A phenylalanine on a β-strand, flanked by leucine-rich loops, marked the site on the target, a DUF1499 domain-containing protein from Gammaproteobacteria. All structures and binding outcomes described here rested on computation rather than measurement.

Target sequence: MPLLKLAGPRPKSLGVDDGQLARCPRAPKCVSSQATSRRHAIAPLPMRGSVQASMQRLVDLLLEWPEAELITEQPGYLHAEFTTSLLGFVDDVEFAPAPNENVIHVRSCSRLGYSDLGTNRSRVESIRDAYINTD

Starting minibinder, 79 residues: MREWFGRNLAEIVDILRELGVPESEIKRFIDLATDLFNQAAEEDGGSTNPEGPAMRRFLRQFLRLRRTVRRLLRRARRQ

Predicted structure:
Amino acid sequence: MPLLKLAGPRPKSLGVDDGQLARCPRAPKCVSSQATSRRHAIAPLPMRGSVQASMQRLVDLLLEWPEAELITEQPGYLHAEFTTSLLGFVDDVEFAPAPNENVIHVRSCSRLGYSDLGTNRSRVESIRDAYINTD
Amino acid sequence: MREWFGRNLAEIVDILRELGVPESEIKRFIDLATDLFNQAAEEDGGSTNPEGPAMRRFLRQFLRLRRTVRRLLRRARRQ
Repeated sequence: MPLLKLAGPRPKSLGVDDGQLARCPRAPKCVSSQATSRRHAIAPLPMRGSVQASMQRLVDLLLEWPEAELITEQPGYLHAEFTTSLLGFVDDVEFAPAPNENVIHVRSCSRLGYSDLGTNRSRVESIRDAYINTD
Repeated sequence: MREWFGRNLAEIVDILRELGVPESEIKRFIDLATDLFNQAAEEDGGSTNPEGPAMRRFLRQFLRLRRTVRRLLRRARRQ
């Protein structure tokens, strides 16, 4: 049970529109595979089988991830909240498949604070490693 | 006001450490609290006057949080 809940409100900008996830804010607390600046850019996830199979791999992975809660699950979009165990910070992680690019785009962004101290990049890389190594 | 904020942030951080909060979460808390303090000063024209409207709003929330963590520490020590 967390001691505090420093979650902040769920952003209204979350979602996907015509294949595009929201832009990252200027502050160093967000990564996106659709961003181009070094501060915010990160590699997308590769497809592993069909689009549907790849997205299902992500769903199954996130359902077992201790800090994660799936909020939105749709064929073309996933949103999970990642909550820290004691202070209750929430980071939003979003995925959208891009079949014509053969990748899954990802965005991971903190709600509160100026800097995430590298947390969102580290989280996406951990998710990538687990996703790539699923059997 | 900066010195007062620094001393009180340090107290809250010490309490959070005693309550077992991981250092990674404490660092994010320090970043958040510092960012909100600086935003309040900026909104008040660069002044940290505690009667400035943004600073007053920040201090109300900050002092409420200090009360909460002090209470949590007292509860933890009784167990």

The binder's second helix supplied most of the starting contacts, facing the target's Thr84–Phe89 and Leu112–Ser115 segments. Its other two helices and the loop after the first lay against target leucines. Each variant was made by mutating the best binder so far, the incumbent, and was ranked against it.

## Variant 1

The binder carrying lysine in place of Glu25 and serine in place of Val69 was predicted to underperform the incumbent by far. Glu25, in the second helix, had hydrogen-bonded to the target's Thr84 and Ser85 and the backbone of Leu86 and Leu87, whereas Val69, in the third, only grazed target Leu4. No reliable complex emerged. Charge reversal at position 25 seemed the likelier cause, although neither mutation was tested alone.

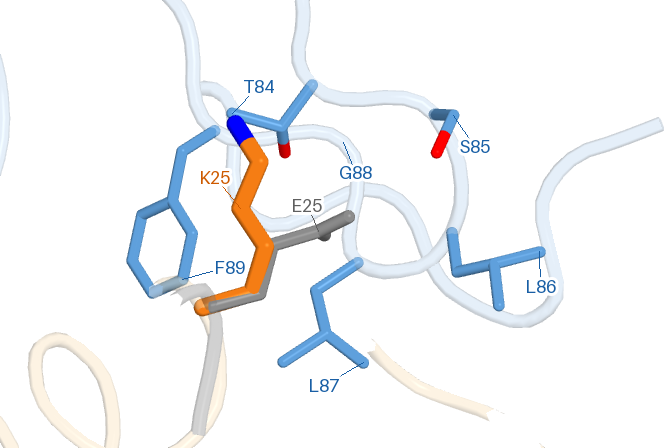
Lysine (orange) in place of Glu25 (gray), overlaid on the incumbent's pose beside target residues Thr84–Phe89 (blue). These views use one predicted model apiece and draw its polar contacts as dashes; the discussion ignores those that don't recur across predictions.

## Variant 2

The binder bearing lysine in place of Leu59 was expected to stick to the target about as well as the incumbent. Neither side chain made a consistent target contact from this third-helix position, which probably explained the tolerance. The leucine was retained.

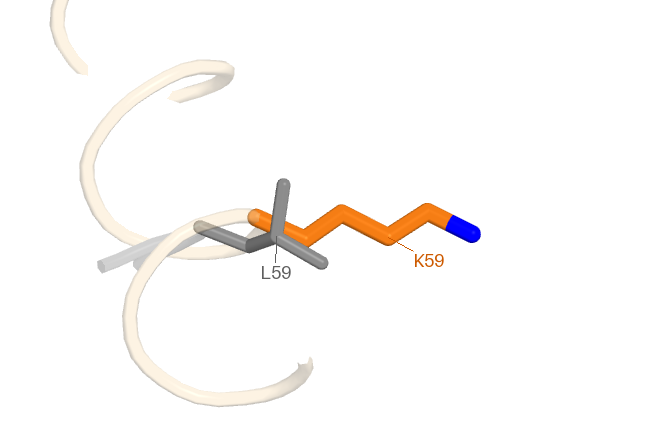
Lysine in place of Leu59, with no target residue near enough to draw.

## Variant 3

Leucine in place of Gly20 and tyrosine in place of Asp31 gave a far looser predicted binder. Gly20, in the loop, had brushed target Leu86, while Asp31, in the second helix, had hydrogen-bonded to the backbone of target Tyr114 and Ser115. The variant could not be placed with confidence. Either a strained loop or the loss of those bonds could have been responsible.

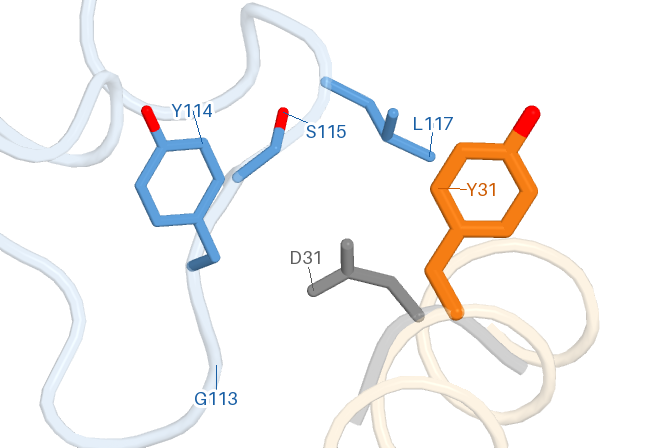
Tyrosine in place of Asp31, near target Gly113, Tyr114, Ser115 and Leu117.

## Variant 4

With phenylalanine in place of Leu16, modelled target engagement improved. From the first helix, leucine had rested against target Leu87. Phenylalanine kept that contact and also reached Leu4, suggesting that its larger ring bridged the two nonpolar side chains. Elsewhere, binder Asp31 gained packing against target Tyr114. This variant became the incumbent.

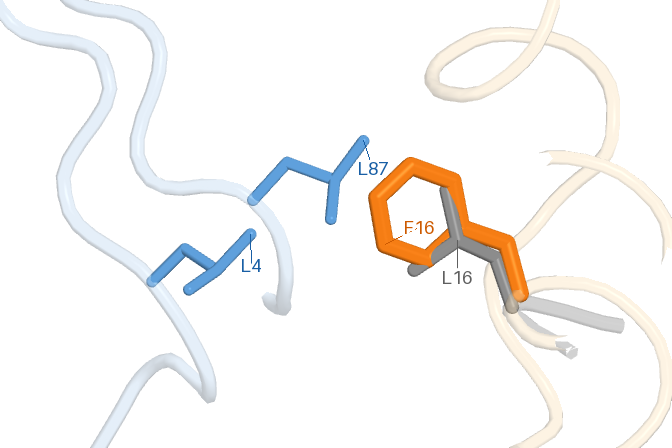
Phenylalanine in place of Leu16, with target Leu4 and Leu87.

## Variant 5

As a result of tryptophan in place of Gly20 and threonine in place of Pro22, much predicted affinity was lost. Proline had packed against target Leu86, which both new loop residues merely skimmed. Binder Glu25 also lost its hydrogen bonds to target Ser85, and binder Phe29 its contact with target Phe89, so the altered loop may have displaced the second helix.

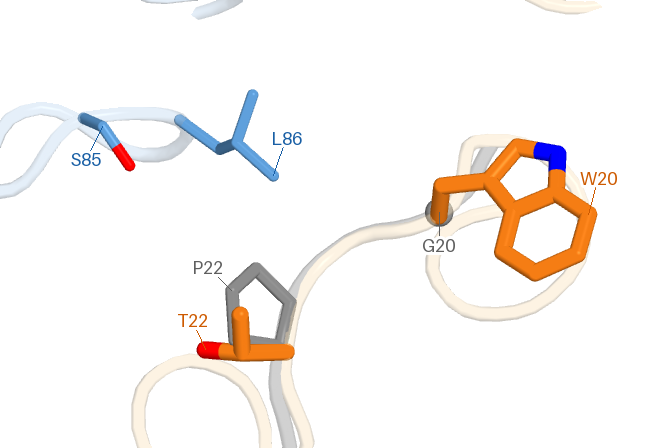
Tryptophan in place of Gly20 and threonine in place of Pro22, beside target Ser85 and Leu86.

## Variant 6

The design carrying arginine in place of Lys27 and alanine in place of Asp31 underperformed the incumbent in computed binding. Lys27, in the second helix, had lain against target Leu117, which both new residues hardly reached. Alanine also gave up the aspartate's packing on target Tyr114 and its bonds to the Tyr114 and Ser115 backbone, plausibly the greater cost.

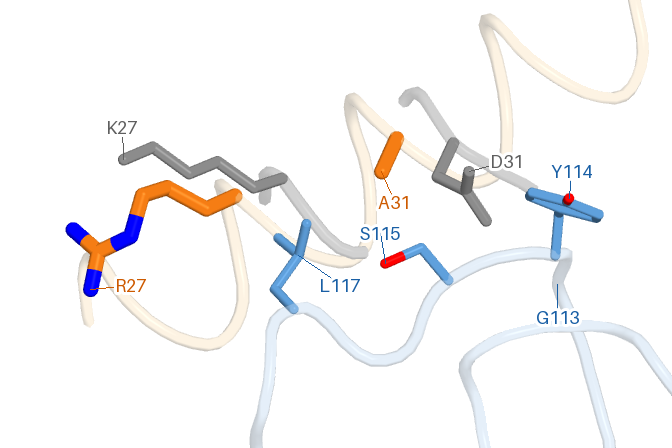
Arginine in place of Lys27 and alanine in place of Asp31, near target Tyr114, Ser115 and Leu117.

## Variant 7

The binder bearing tyrosine in place of Pro22 and leucine in place of Glu25 was predicted to stick far worse than the incumbent. No dependable pose was found. Leucine could not supply the glutamate's hydrogen bonds to the target's Thr84–Leu87 stretch, and tyrosine may have fitted poorly where proline had met target Leu86.

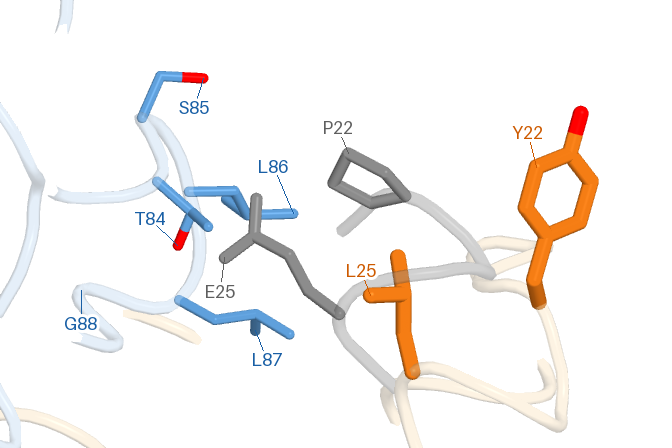
Tyrosine in place of Pro22 and leucine in place of Glu25, alongside target Thr84–Gly88.

## Variant 8

Glutamate in place of Lys27 and isoleucine in place of Leu32 produced a much looser binder in the prediction. Position 27 still met target Leu117, and position 32 still met Phe89, Leu112 and Gly113. Binder Asp31 lost its packing on target Tyr114, but the contacts scarcely explained so large a fall. Charge reversal and the poorer fit of a β-branched residue in a helix were both possible causes.

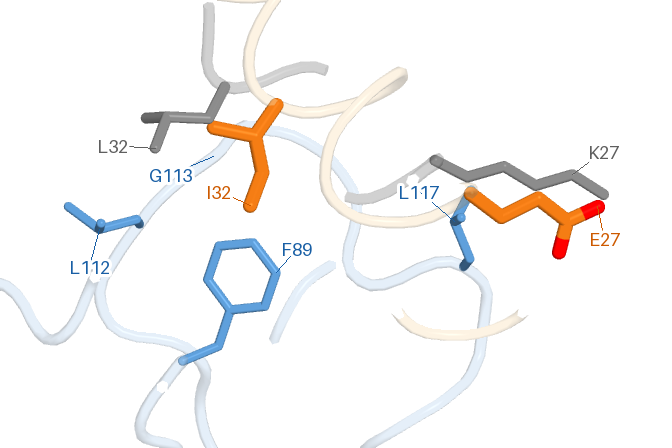
Glutamate in place of Lys27 and isoleucine in place of Leu32, with target Phe89, Leu112, Gly113 and Leu117.

## Variant 9

With phenylalanine in place of Glu25 and tryptophan in place of Asp31, computed engagement was greatly reduced. The binder's placement became uncertain. Both carboxylates had hydrogen-bonded to the backbone of target loops, a role that bulky aromatic rings presumably could not fill.

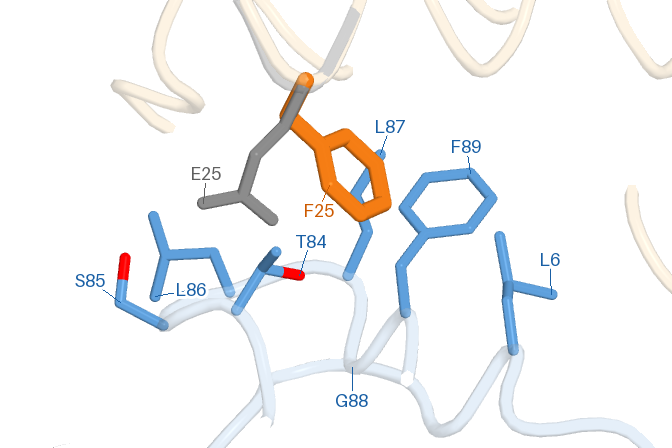
Phenylalanine in place of Glu25, overlaid on the incumbent's pose near target Leu6 and Thr84–Phe89.

## Variant 10

Tyrosine in place of Leu19 and isoleucine in place of Gly20 caused a large loss of predicted affinity. The contacts offered no explanation: position 19, in the first helix, still lay against target Leu3, and position 20 still grazed Leu86. Every replacement of Gly20 had fared badly, hinting that the loop needed backbone angles most accessible to glycine, but each had come with a second mutation.

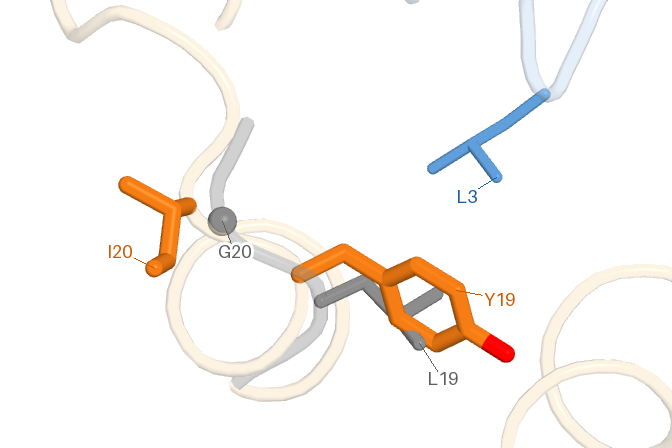
Tyrosine in place of Leu19 and isoleucine in place of Gly20, with target Leu3.

## Variant 11

The binder carrying aspartate in place of Glu25 was predicted to fall far short of the incumbent. This single mutation kept the charge and removed just one methylene group, yet left no trustworthy pose. The carboxylate apparently needed glutamate's full reach to bond with the target's Thr84, Ser85 and adjoining backbone.

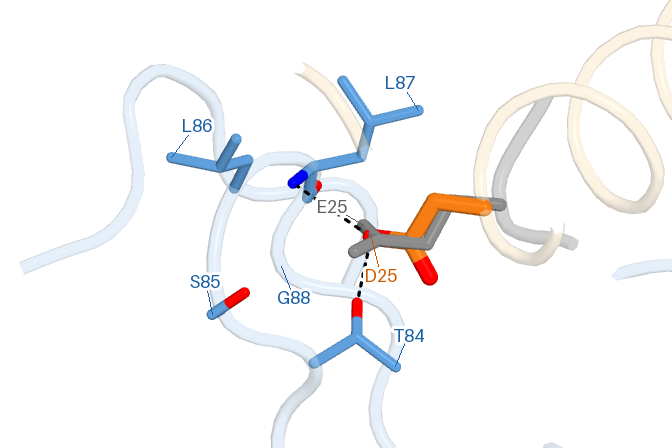
Aspartate in place of Glu25, beside target Thr84–Gly88.

## Variant 12

The binder bearing arginine in place of Glu25 was expected to hold the target far less well than the incumbent. Again the bound arrangement was unresolved. Arginine had ample length but offered hydrogen-bond donors, where the backbone amides of target Ser85, Leu86 and Leu87 probably required an acceptor.

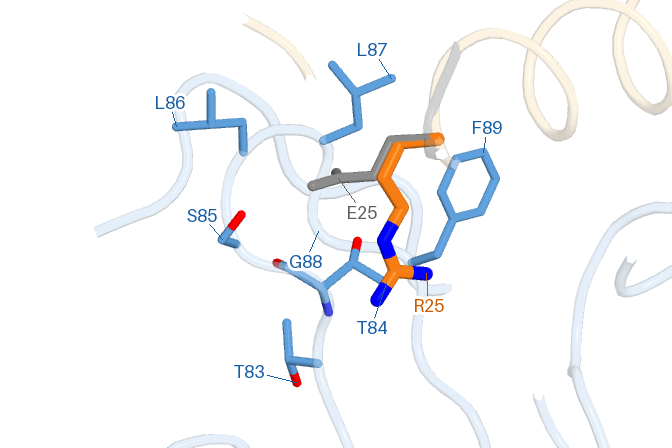
Arginine in place of Glu25, overlaid on the incumbent's pose beside target Thr83–Phe89.

## Variant 13

Histidine in place of Asp35 and lysine in place of Leu72 yielded a tighter predicted binder. In the incumbent's second helix, Asp35 had only brushed target Gly113 and Tyr114, whereas histidine packed against the tyrosine. In the third helix, lysine settled against target Leu3, which leucine had barely reached. Binder Asp31 also gained packing on target Ser115. Either the ring or the longer chain may have improved the fit, and both were carried forward.

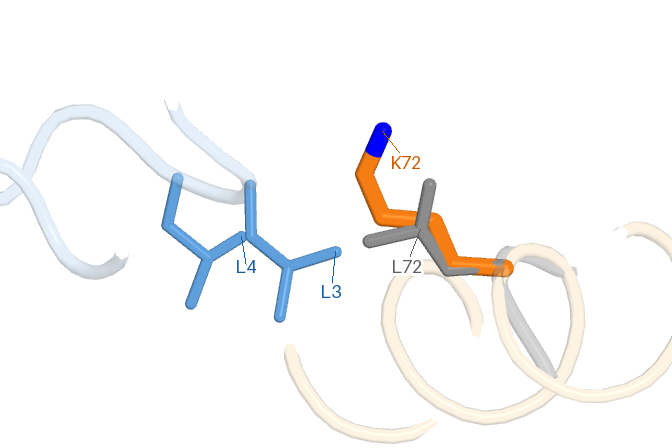
Lysine in place of Leu72, near target Leu3 and Leu4.

## Variant 14

With asparagine in place of Glu25 and tyrosine in place of Lys27, modelled engagement dropped sharply. Tyrosine made fuller contact with target Leu117, but asparagine kept only the hydrogen bond to the target's Ser85 backbone. Binder Pro22 and His35 also lost their packing on target Leu86 and Tyr114, respectively. The short, neutral amide seemed the likelier liability, given the other results at position 25.

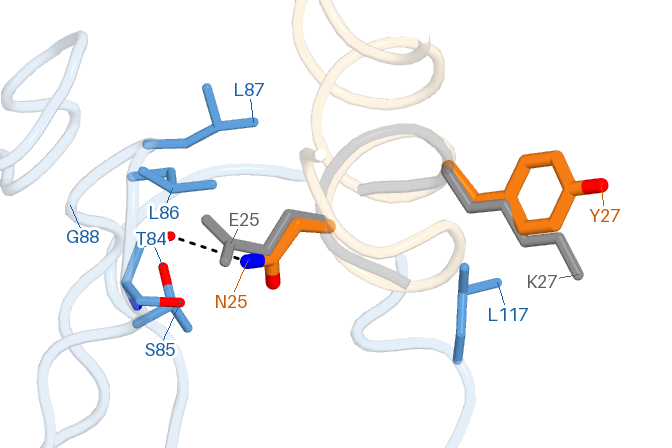
Asparagine in place of Glu25 and tyrosine in place of Lys27, with target Thr84–Gly88 and Leu117.

## Variant 15

As a result of asparagine in place of Leu19 and arginine in place of His35, predicted affinity fell steeply. Leu19 had covered target Leu3 and His35 had met target Tyr114, but no convincing complex remained for comparison. A small polar residue may have suited the leucine poorly, though the arginine could also have contributed.

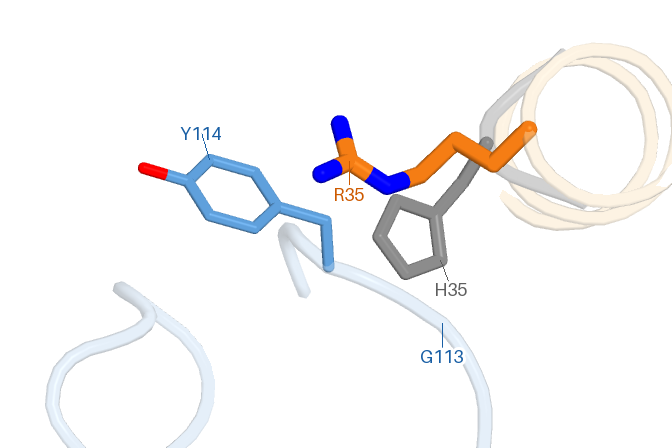
Arginine in place of His35, near target Gly113 and Tyr114.

## Variant 16

The design carrying valine in place of Arg28 and asparagine in place of Asp31 greatly underperformed the incumbent in computed binding. From the second helix, Arg28 had formed a salt bridge with target Asp91 and a hydrogen bond with Ser110, despite the nearby positive charge of target Arg123. Valine preserved only the packing on target Phe89, with which binder Leu32 lost contact. Asparagine bonded to the target backbone at Ser115 but not Tyr114. Either set of polar losses could have mattered.

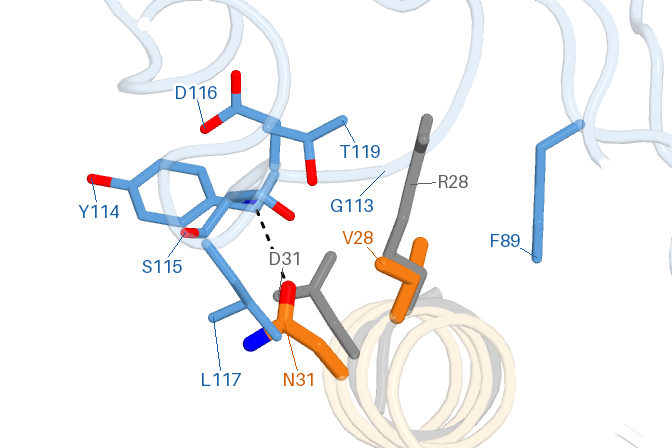
Valine in place of Arg28 and asparagine in place of Asp31, near target Phe89 and Gly113–Leu117.

## Variant 17

The binder bearing isoleucine in place of Ser24 and leucine in place of Lys27 was predicted to stick better than the incumbent. Ser24 had made no lasting contact, and Lys27 by then only grazed target Leu117. Both new second-helix residues packed against that leucine, probably forming a shared nonpolar patch, while binder Val69 gained packing on target Leu4. Both mutations were kept.

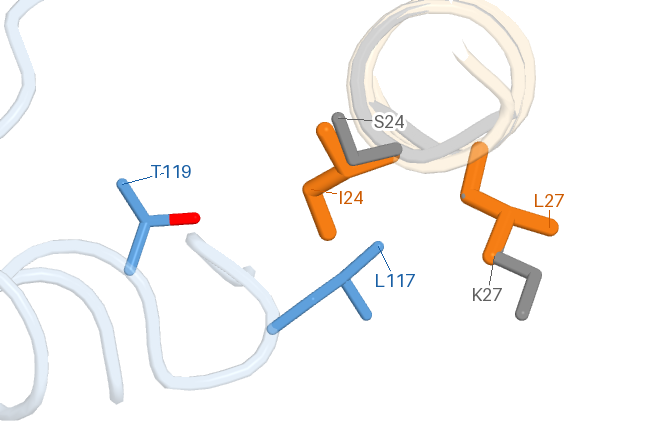
Isoleucine in place of Ser24 and leucine in place of Lys27, with target Leu117 and Thr119.

## What the predictions favored

Variant 17 ranked best overall, far above the start in predicted binding. It differed from the start by Phe16, Ile24, Leu27, His35 and Lys72.

Final sequence: MREWFGRNLAEIVDIFRELGVPEIEILRFIDLATHLFNQAAEEDGGSTNPEGPAMRRFLRQFLRLRRTVRRKLRRARRQ

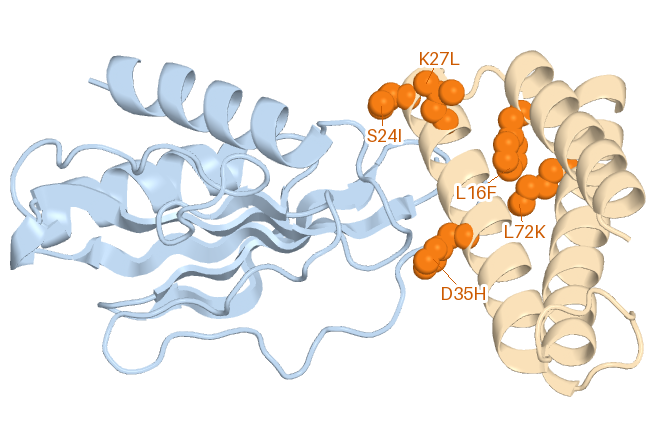
The final complex, with the target pale blue, the binder pale orange and side chains differing from the start as orange spheres.

Above all, the predictions favored glutamate at binder position 25, bonded to the target's Thr84–Leu87 stretch, where even aspartate was no substitute. On the less direct evidence of paired mutations, they also favored Asp31 against the backbone of target Tyr114 and Ser115, and Arg28 beside target Asp91 and Ser110.

Around these polar anchors, the preferred binder covered the target's leucines: an aromatic ring at position 16 for Leu4 and Leu87, aliphatic residues at 24 and 27 for Leu117, and leucine at 19 and a long lysine chain at 72 for Leu3. Binder Leu32 and His35 met the target's aromatic Phe89 and Tyr114, respectively. Of the gains, only that from Phe16 was isolated.

The chief thing to avoid was shortening Glu25 or reversing its charge. More tentatively, the predictions argued against replacing Arg28, Asp31 or the loop's Gly20 and Pro22, and against a polar residue at 19 or the pairing of an acid at 27 with β-branching at 32.